Client: Which surface of the target, a bacterial DUF493 domain-containing protein, does this nanobody cover?

Consultant: The site takes in the first helix, part of a later helix, some strand residues and the loops at both ends of the chain. All structures and binding outcomes here are computed estimates, and none has been measured.

Client: The target is: MDFTKLQNLLDEQVNWPEHYQFKFVVKSEKKMQVLELLDEHHVSEKLSRNGKYTSITSKKLLHSSDEVIQVYEKMSKIEGVISL

The starting nanobody, numbered straight along the chain, is: QVQLVESGGGLVQAGGSLRLSCAVSGRTSSDSSMGWFRQAPGKEREFVATIRWEVDVTLYADSVKGRFTISRDTAKNMVFLQMNSLKIEDTALYYCAVDLGPYRPFIRSTRMYDYWGQGTQVTVSS

The two are predicted to dock like this:
């Protein structure tokens, strides 16, 4: 996965360090795999109308675009995770 | 390589409707997003709507929310934009675009989209 375009945009538009927000959607039975990767993030969850999906919003103070990329890279290995 | 061809533009009276189509060829991925952007004369290209290719998750610009609906048919490799209650300010050249994903925090930015169509003109008259 090539993150060069994303990293360039992050470094142009974000002044590090910054309280960075992530949002993921995953089938509710798999939410713990996502939550395990967000240790030390401030996390909130919202169930979909029928409960099949969980929306996970996280915030953490990050010091570089590399830290954002690391989160997305780890999340890309979980099948069925949708990054928002 | 991904190729995009828009169609369905034209002249329509204010309050009317149009449906735009975008034929997609080449390789996309399960993480791809399809977007519609528009450019009015003398203005920068602006975000209109986006949809995930594999899941029916959509996002709209505030100016079109409630009036426009983006959809896709993955079997036919097509993306659509249903435009209702058209206003004179909707007049623009409309572009279909593809972001191969999965970099969602900039999905509204033209810089995240790698492939673009040539555009289809929509003209809304009073």
């Amino acid at each position: 996965m090539d993150f060069t375009k994303l990293q360039n945009l992050l470094d142009e538009q974000v002044n590090w360090p910054e309280h960075y927000q992530f949002k993921f959607v995953v089938k509710s039975e798999k939410k713990m795999q996502v939550l395990e990767l967000l240790d030390e993030h401030h996390v909130s969850e919202k169930l979909s109308r029928n409960g099949k999906y969980t929306s996970i919003t996280s915030k953490k103070l990050l010091h570089s675009s590399d830290e954002v990329i690391q989160v997305y890279e780890k999340m890309s290995k979980i099948e069925g995770v949708i990054s928002l | 390589q991904v190729q995009l061809v828009e169609s369905g533009g034209g002249l329509v009276q204010a309050g009317g409707s149009l449906r735009l189509s975008c034929a997609v060829s080449g390789r996309t991925s399960s993480d791809s997003s399809m977007g519609w952007f528009r450019q009015a004369p003398g203005k920068e290209r602006e975000f209109v709507a986006t949809i995930r290719w594999e899941v029916d998750v959509t996002l709209y610009a505030d100016s079109v929310k409630g009036r426009f609906t983006i959809s896709r048919d993955t079997a036919k490799n097509m993306v659509f934009l249903q435009m209702n209650s058209l206003k004179i300010e909707d007049t623009a050249l409309y572009y279909c675009a593809v972001d191969l994903g999965p970099y969602r925090p900039f999905i509204r930015s033209t810089r995240m989209y790698d492939y673009w169509g040539q555009g289809t003109q929509v003209t809304v008259s009073s």

The first variant has R104N and P105E in the binder's CDR3. Neither old residue has reliable contacts, since the starting design cannot be placed with confidence. Does the pair help or hurt?

Consultant: It helps predicted binding greatly, and this becomes the working design. N104 rests against the target's L6, while E105 grazes its V14 and Y20. Removing a proline and a positive charge may let the loop settle, though neither swap is tested alone.

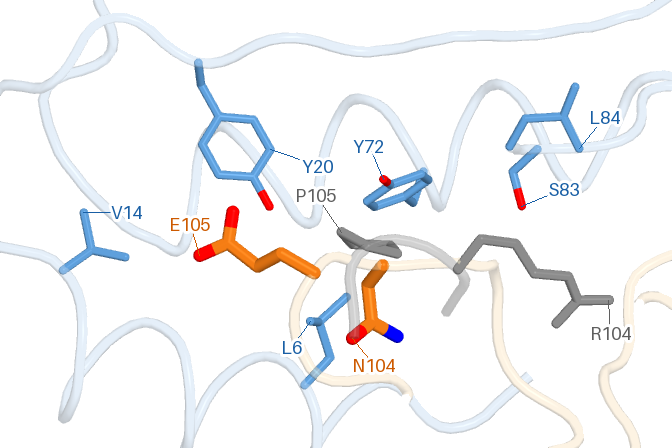
R104N and P105E near target L6, V14 and Y20, with old side chains gray, new ones orange and target residues blue. These views use one predicted model apiece and draw its polar contacts as dashes; only those that persist from model to model count as bonds in the text.

Client: How would you categorise S30G, D31T and F106N? In CDR1, S30 brushes target I82, while D31 lies against I82 and hydrogen-bonds to target S83. In CDR3, F106 covers the target's L6, L9, L10 and Q13.

Consultant: Strongly affinity-reducing, by prediction. No dependable pose remains. Asparagine is a poor match for a leucine patch, but the CDR1 swaps may contribute too.

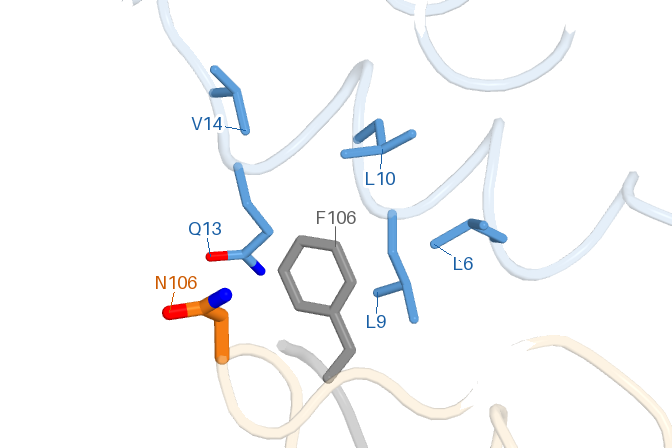
F106N overlaid on the earlier pose, beside target L6, L9, L10 and Q13.

Client: Take V55L, D99N and M112L. V55, in CDR2, skims target I82 and L84. In CDR3, D99 has no steady partner and M112 meets target K5, L6 and L9. True or false: these strengthen binding?

Consultant: True, predicted binding improves, and all three join the working design. L55 sits more fully on I82, L112 keeps L6 and L9, and N99 still has no steady partner. A backbone hydrogen bond from binder Y103 to target Y72 disappears. Better hydrophobic fit is plausible, but the credit is shared.

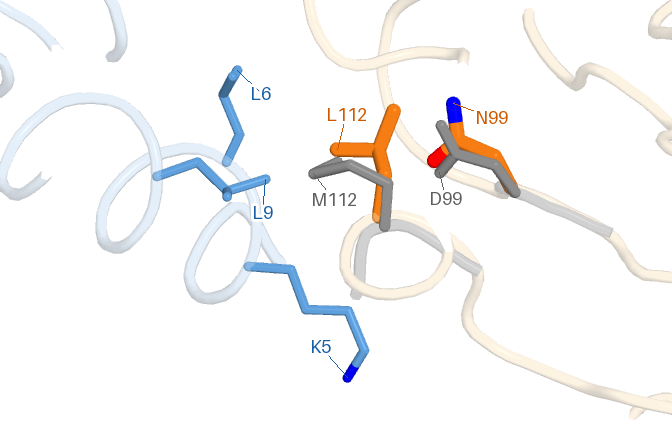
M112L and D99N, with target K5, L6 and L9.

Client: How do D31G and Y113S change affinity? D31 contacts target I82 and bonds to both the backbone and side chain of S83. Y113, in CDR3, only grazes target K5.

Consultant: They probably lower it sharply, as the model no longer places the binder reliably. Glycine cannot make aspartate's side-chain bonds, although Y113S could be responsible instead.

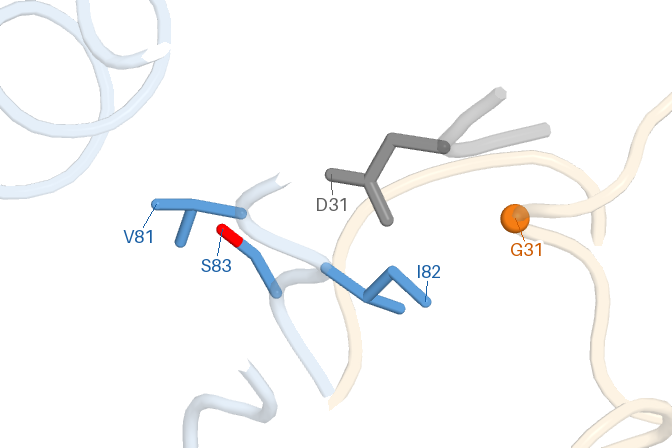
D31G beside target V81, I82 and S83.

Client: With G101E and Y113A, does binding retain, exceed or fall short of the working design's? G101, in CDR3, lightly touches target M1, as Y113 does K5.

Consultant: It falls far short in the prediction, with no trustworthy pose. Such faint contacts don't explain that, so perhaps the loop's shape suffers.

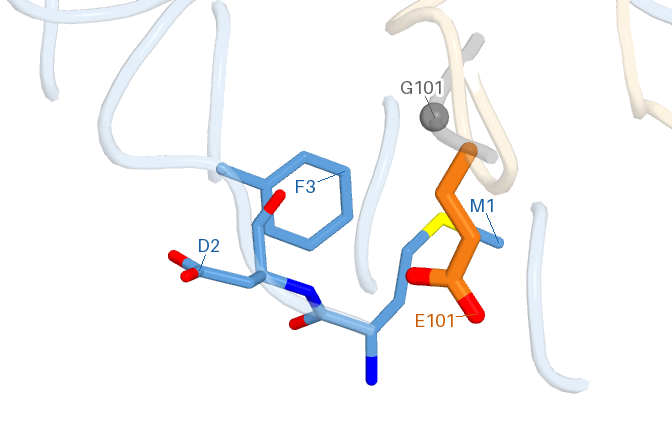
G101E overlaid on the earlier pose, near target M1, D2 and F3.

Client: Do R52E, L55I and F106L help or hurt? R52, in CDR2, hydrogen-bonds to the backbone of target S83, L55 leans on I82, and F106 covers the leucine patch and Q13.

Consultant: They hurt predicted binding badly. E52 meets I82 but loses the bond, I55 touches V25 and I82, and L106 keeps the leucines without Q13. Binder D31 also lets go of I82 and S83. New contacts elsewhere, including a backbone bond from Y103 to target L84, apparently don't compensate.

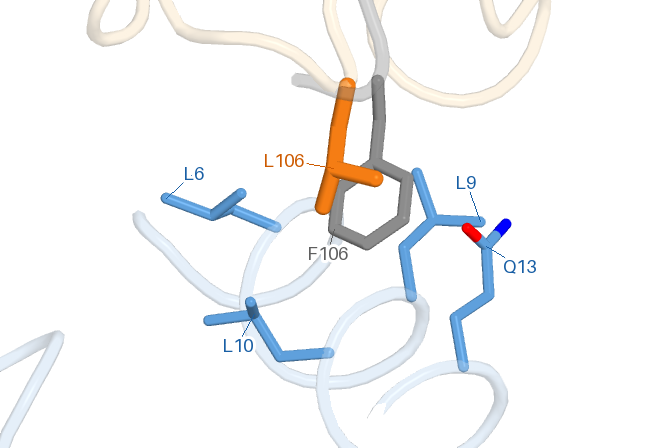
F106L against target L6, L9, L10 and Q13.

Client: What category fits P102V with F106M? P102, in CDR3, nestles against target F3 and Y72, and F106 against the leucines and Q13.

Consultant: Affinity-reducing, as modelled. V102 adds target L6, but M106 and binder N104 both lose it. N104 gains a bond to target Y20, while D31 loses I82 and its bond to the S83 side chain. Replacing two rings with more flexible residues may loosen the fit.

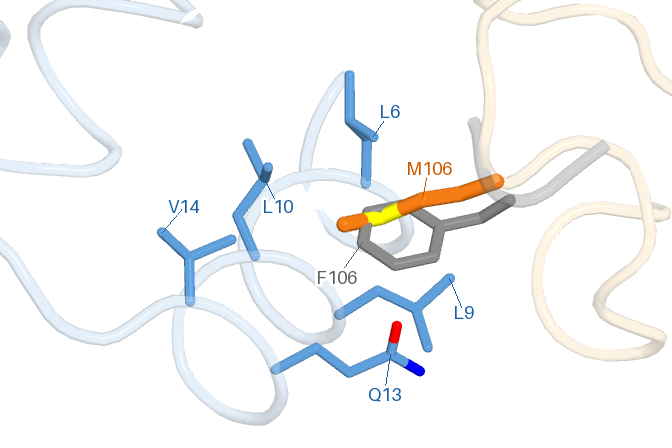
F106M with target L6, L9, L10, Q13 and V14.

Client: True or false: F106N with S109M strengthens binding? F106 occupies the leucine patch, and S109, also in CDR3, just reaches target L9.

Consultant: False; predicted binding gets much weaker, and the pose becomes uncertain. Both variants containing N106 end this way, suggesting that the patch disfavors a small polar residue.

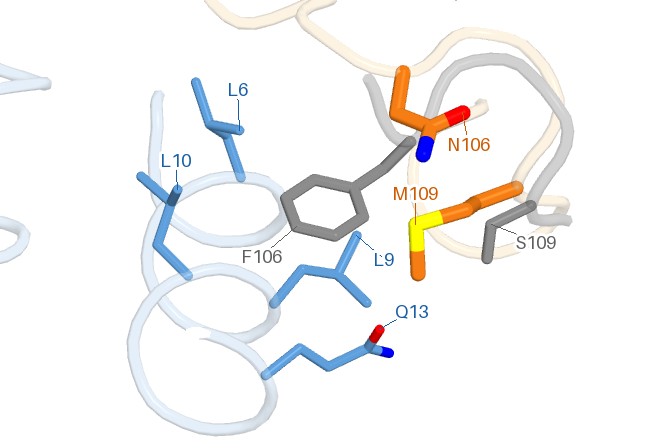
F106N and S109M overlaid on the earlier pose, near target L6, L9, L10 and Q13.

Client: What does F106Y alone do to affinity? It adds a hydroxyl to the ring lying on target L6, L9, L10 and Q13.

Consultant: It probably lowers it a great deal. Y106 keeps L9 and L10 but trades L6 and Q13 for target Y20. Binder E105 loses its contact and hydrogen bond with Y20, and N104 leaves L6. The site seems to suit phenylalanine's exact size and nonpolar ring.

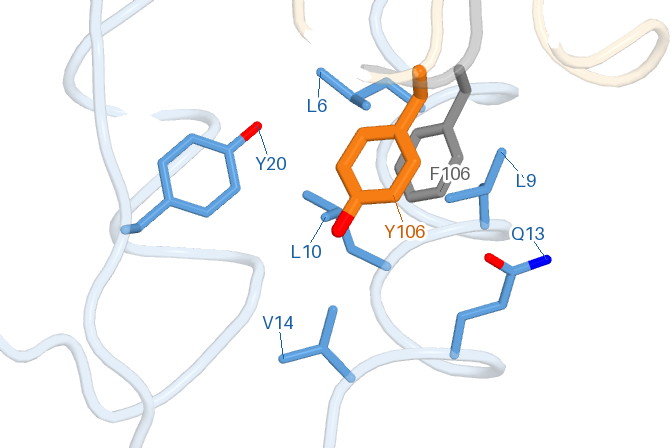
F106Y among target L6, L9, L10, Q13 and Y20.

Client: How does D31W with L100H compare with the working design? D31 holds target I82 and S83, while L100, in CDR3, brushes target M1.

Consultant: It roughly retains the predicted binding, and the swaps are not kept. W31 spreads over the target's M1, Y72, M75, S76, V81, I82 and S83, bonding to the V81 backbone. H100 still only brushes M1. The broader packing may offset the lost bonds to S83.

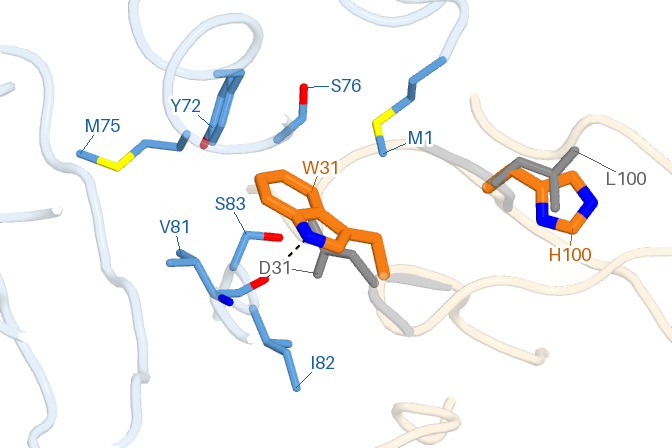
D31W and L100H, with target M1, Y72, M75, V81, I82 and S83.

Client: Do F106S and Y113I help or hurt? F106 sits on the target's leucines, and Y113 skims its K5.

Consultant: They hurt severely in the prediction, leaving no credible placement. Serine would leave the leucines largely uncovered, but with both aromatic rings gone the cause cannot be isolated.

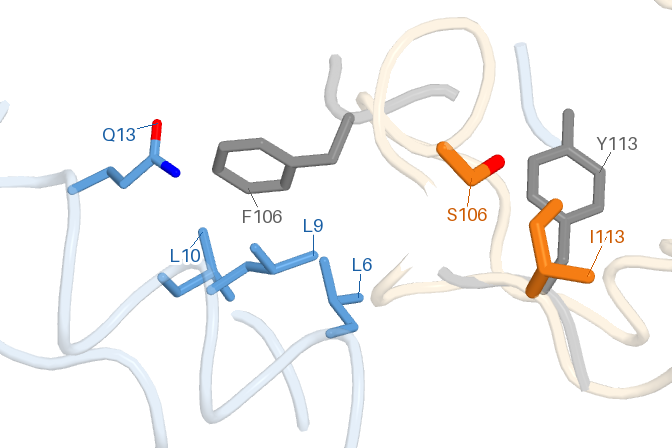
F106S and Y113I overlaid on the earlier pose, near target L6, L9, L10 and Q13.

Client: How would you class V57M with R111Y? V57, in CDR2, contacts target L84. R111, in CDR3, lies along target L9 and forms a salt bridge with E12.

Consultant: As affinity-reducing in the model. M57 keeps L84, while Y111 rests on K5 and L9 and hydrogen-bonds to target K5 and N8. The E12 salt bridge goes, as does one between binder D114 and K5. Those charge pairs may be worth more than their replacements.

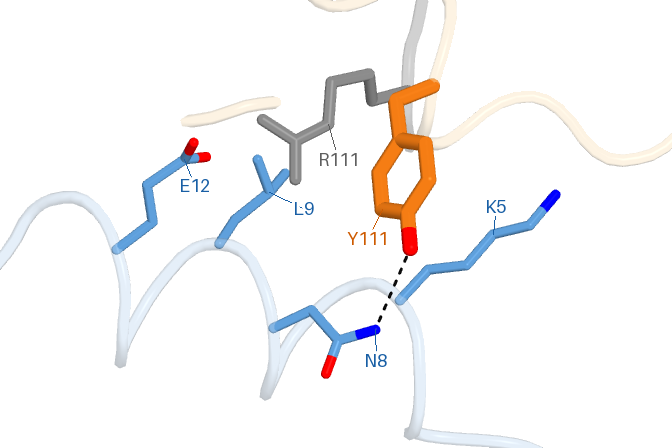
R111Y beside target K5, N8, L9 and E12.

Client: True or false: R52Y, Y103L and Y113F strengthen binding? R52 bonds to target S83. Y103 does so through its backbone and also rests on L84. Y113 grazes K5.

Consultant: False; binding is predicted to be far weaker, with no reliable pose. Disturbing both R52 and Y103 may release the target's C-terminal loop, though Y113F could matter too.

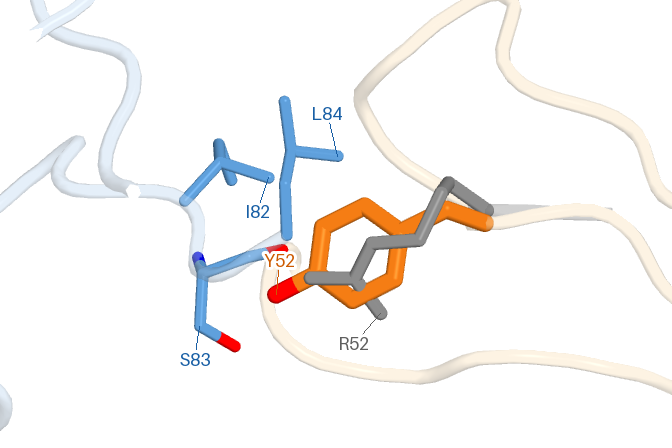
R52Y overlaid on the earlier pose, beside target I82, S83 and L84.

Client: How does Y113S alone change affinity? The tyrosine has just that light touch on target K5.

Consultant: It probably lowers it drastically, and the binder cannot be placed with any certainty. The contact doesn't explain this; the ring may support CDR3 itself. This swap could therefore account for the earlier result with D31G.

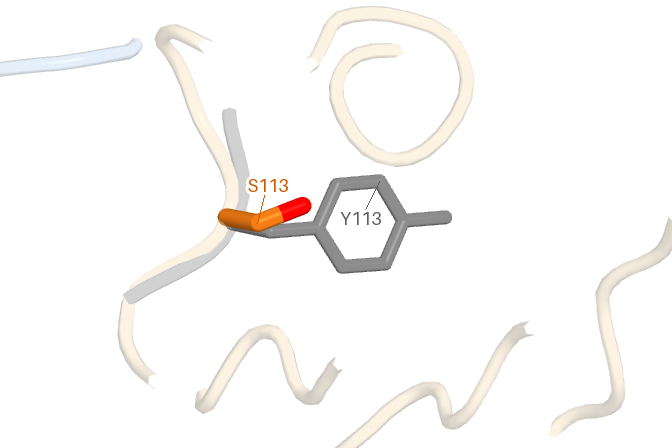
Y113S overlaid on the earlier pose, with no target residue close enough to draw.

Client: Where does E54R with Y113F stand against the working design? E54, in CDR2, lies against target I82, and Y113 brushes K5.

Consultant: It falls far short, by prediction. R54 still meets I82 and F113 still brushes K5, so contacts offer no explanation. Either the charge reversal or the missing hydroxyl could be responsible.

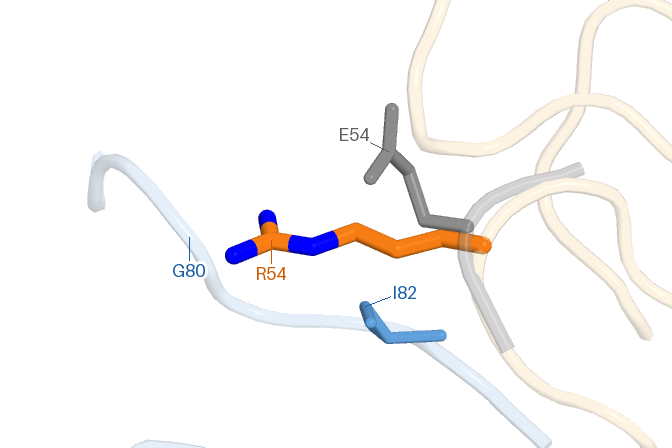
E54R near target G80 and I82.

Client: Do L55V and P102V help or hurt? L55 rests on target I82, and P102 on F3 and Y72.

Consultant: They hurt predicted binding. V55 keeps I82 and V102 adds L6, but binder D31 loses I82 and its bonds to S83. D31 slips in both V102 variants, hinting that proline's rigidity helps align the binder.

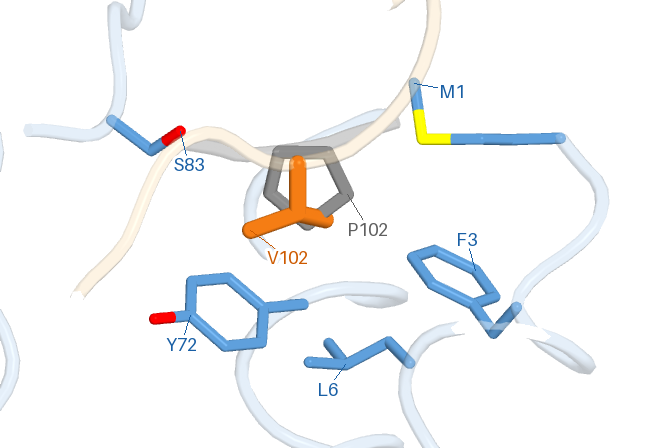
P102V with target M1, F3, L6, Y72 and S83.

Client: Which category fits Y113W? Again, the tyrosine only skims target K5.

Consultant: Affinity-enhancing in the prediction, so it enters the working design. W113 also only skims K5, which leaves the gain unexplained by contacts. A larger ring may brace CDR3 better.

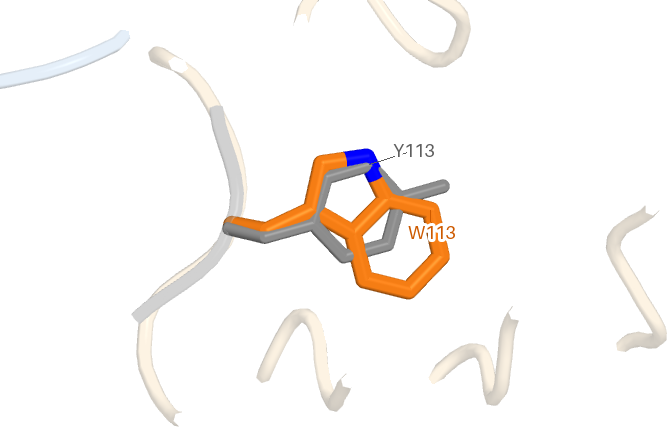
Y113W, with no target residue near enough to draw.

Client: Which design is best overall?

Consultant: That one, carrying V55L, D99N, R104N, P105E, M112L and Y113W. Its predicted binding is far better than the start's, although the modelled interface is only moderately confident. Its sequence is: QVQLVESGGGLVQAGGSLRLSCAVSGRTSSDSSMGWFRQAPGKEREFVATIRWELDVTLYADSVKGRFTISRDTAKNMVFLQMNSLKIEDTALYYCAVNLGPYNEFIRSTRLWDYWGQGTQVTVSS

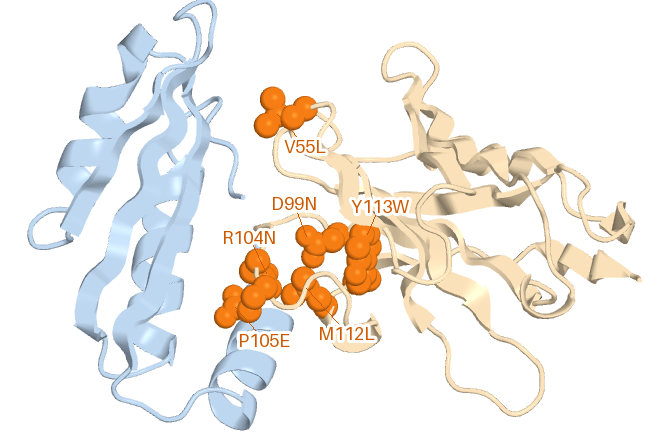
The final complex, with the target pale blue, the binder pale orange and side chains that differ from the start as orange spheres.

Client: So what does this target want from a binder?

Consultant: The predictions favor nonpolar cover for the leucines of its first helix, from binder F106 and L112. Around these, N104 meets target L6, E105 bonds to Y20, positive R111 pairs with E12, and rigid P102 fits against F3, L6 and Y72.

At the target's C-terminal loop, they favor hydrogen bonds to S83 from binder D31, R52 and the Y103 backbone, with L55 on I82 and Y103 on L84. Tryptophan appears tolerable at binder position 31, at least alongside L100H. Position 113 does best with a large aromatic side chain, tryptophan above all, despite hardly meeting the target.

The clearest things to avoid are tyrosine at binder position 106 and serine at 113. Other replacements of F106, and the loss of R52, P102 or R111, also fare poorly in the predictions, though only in combination with other swaps.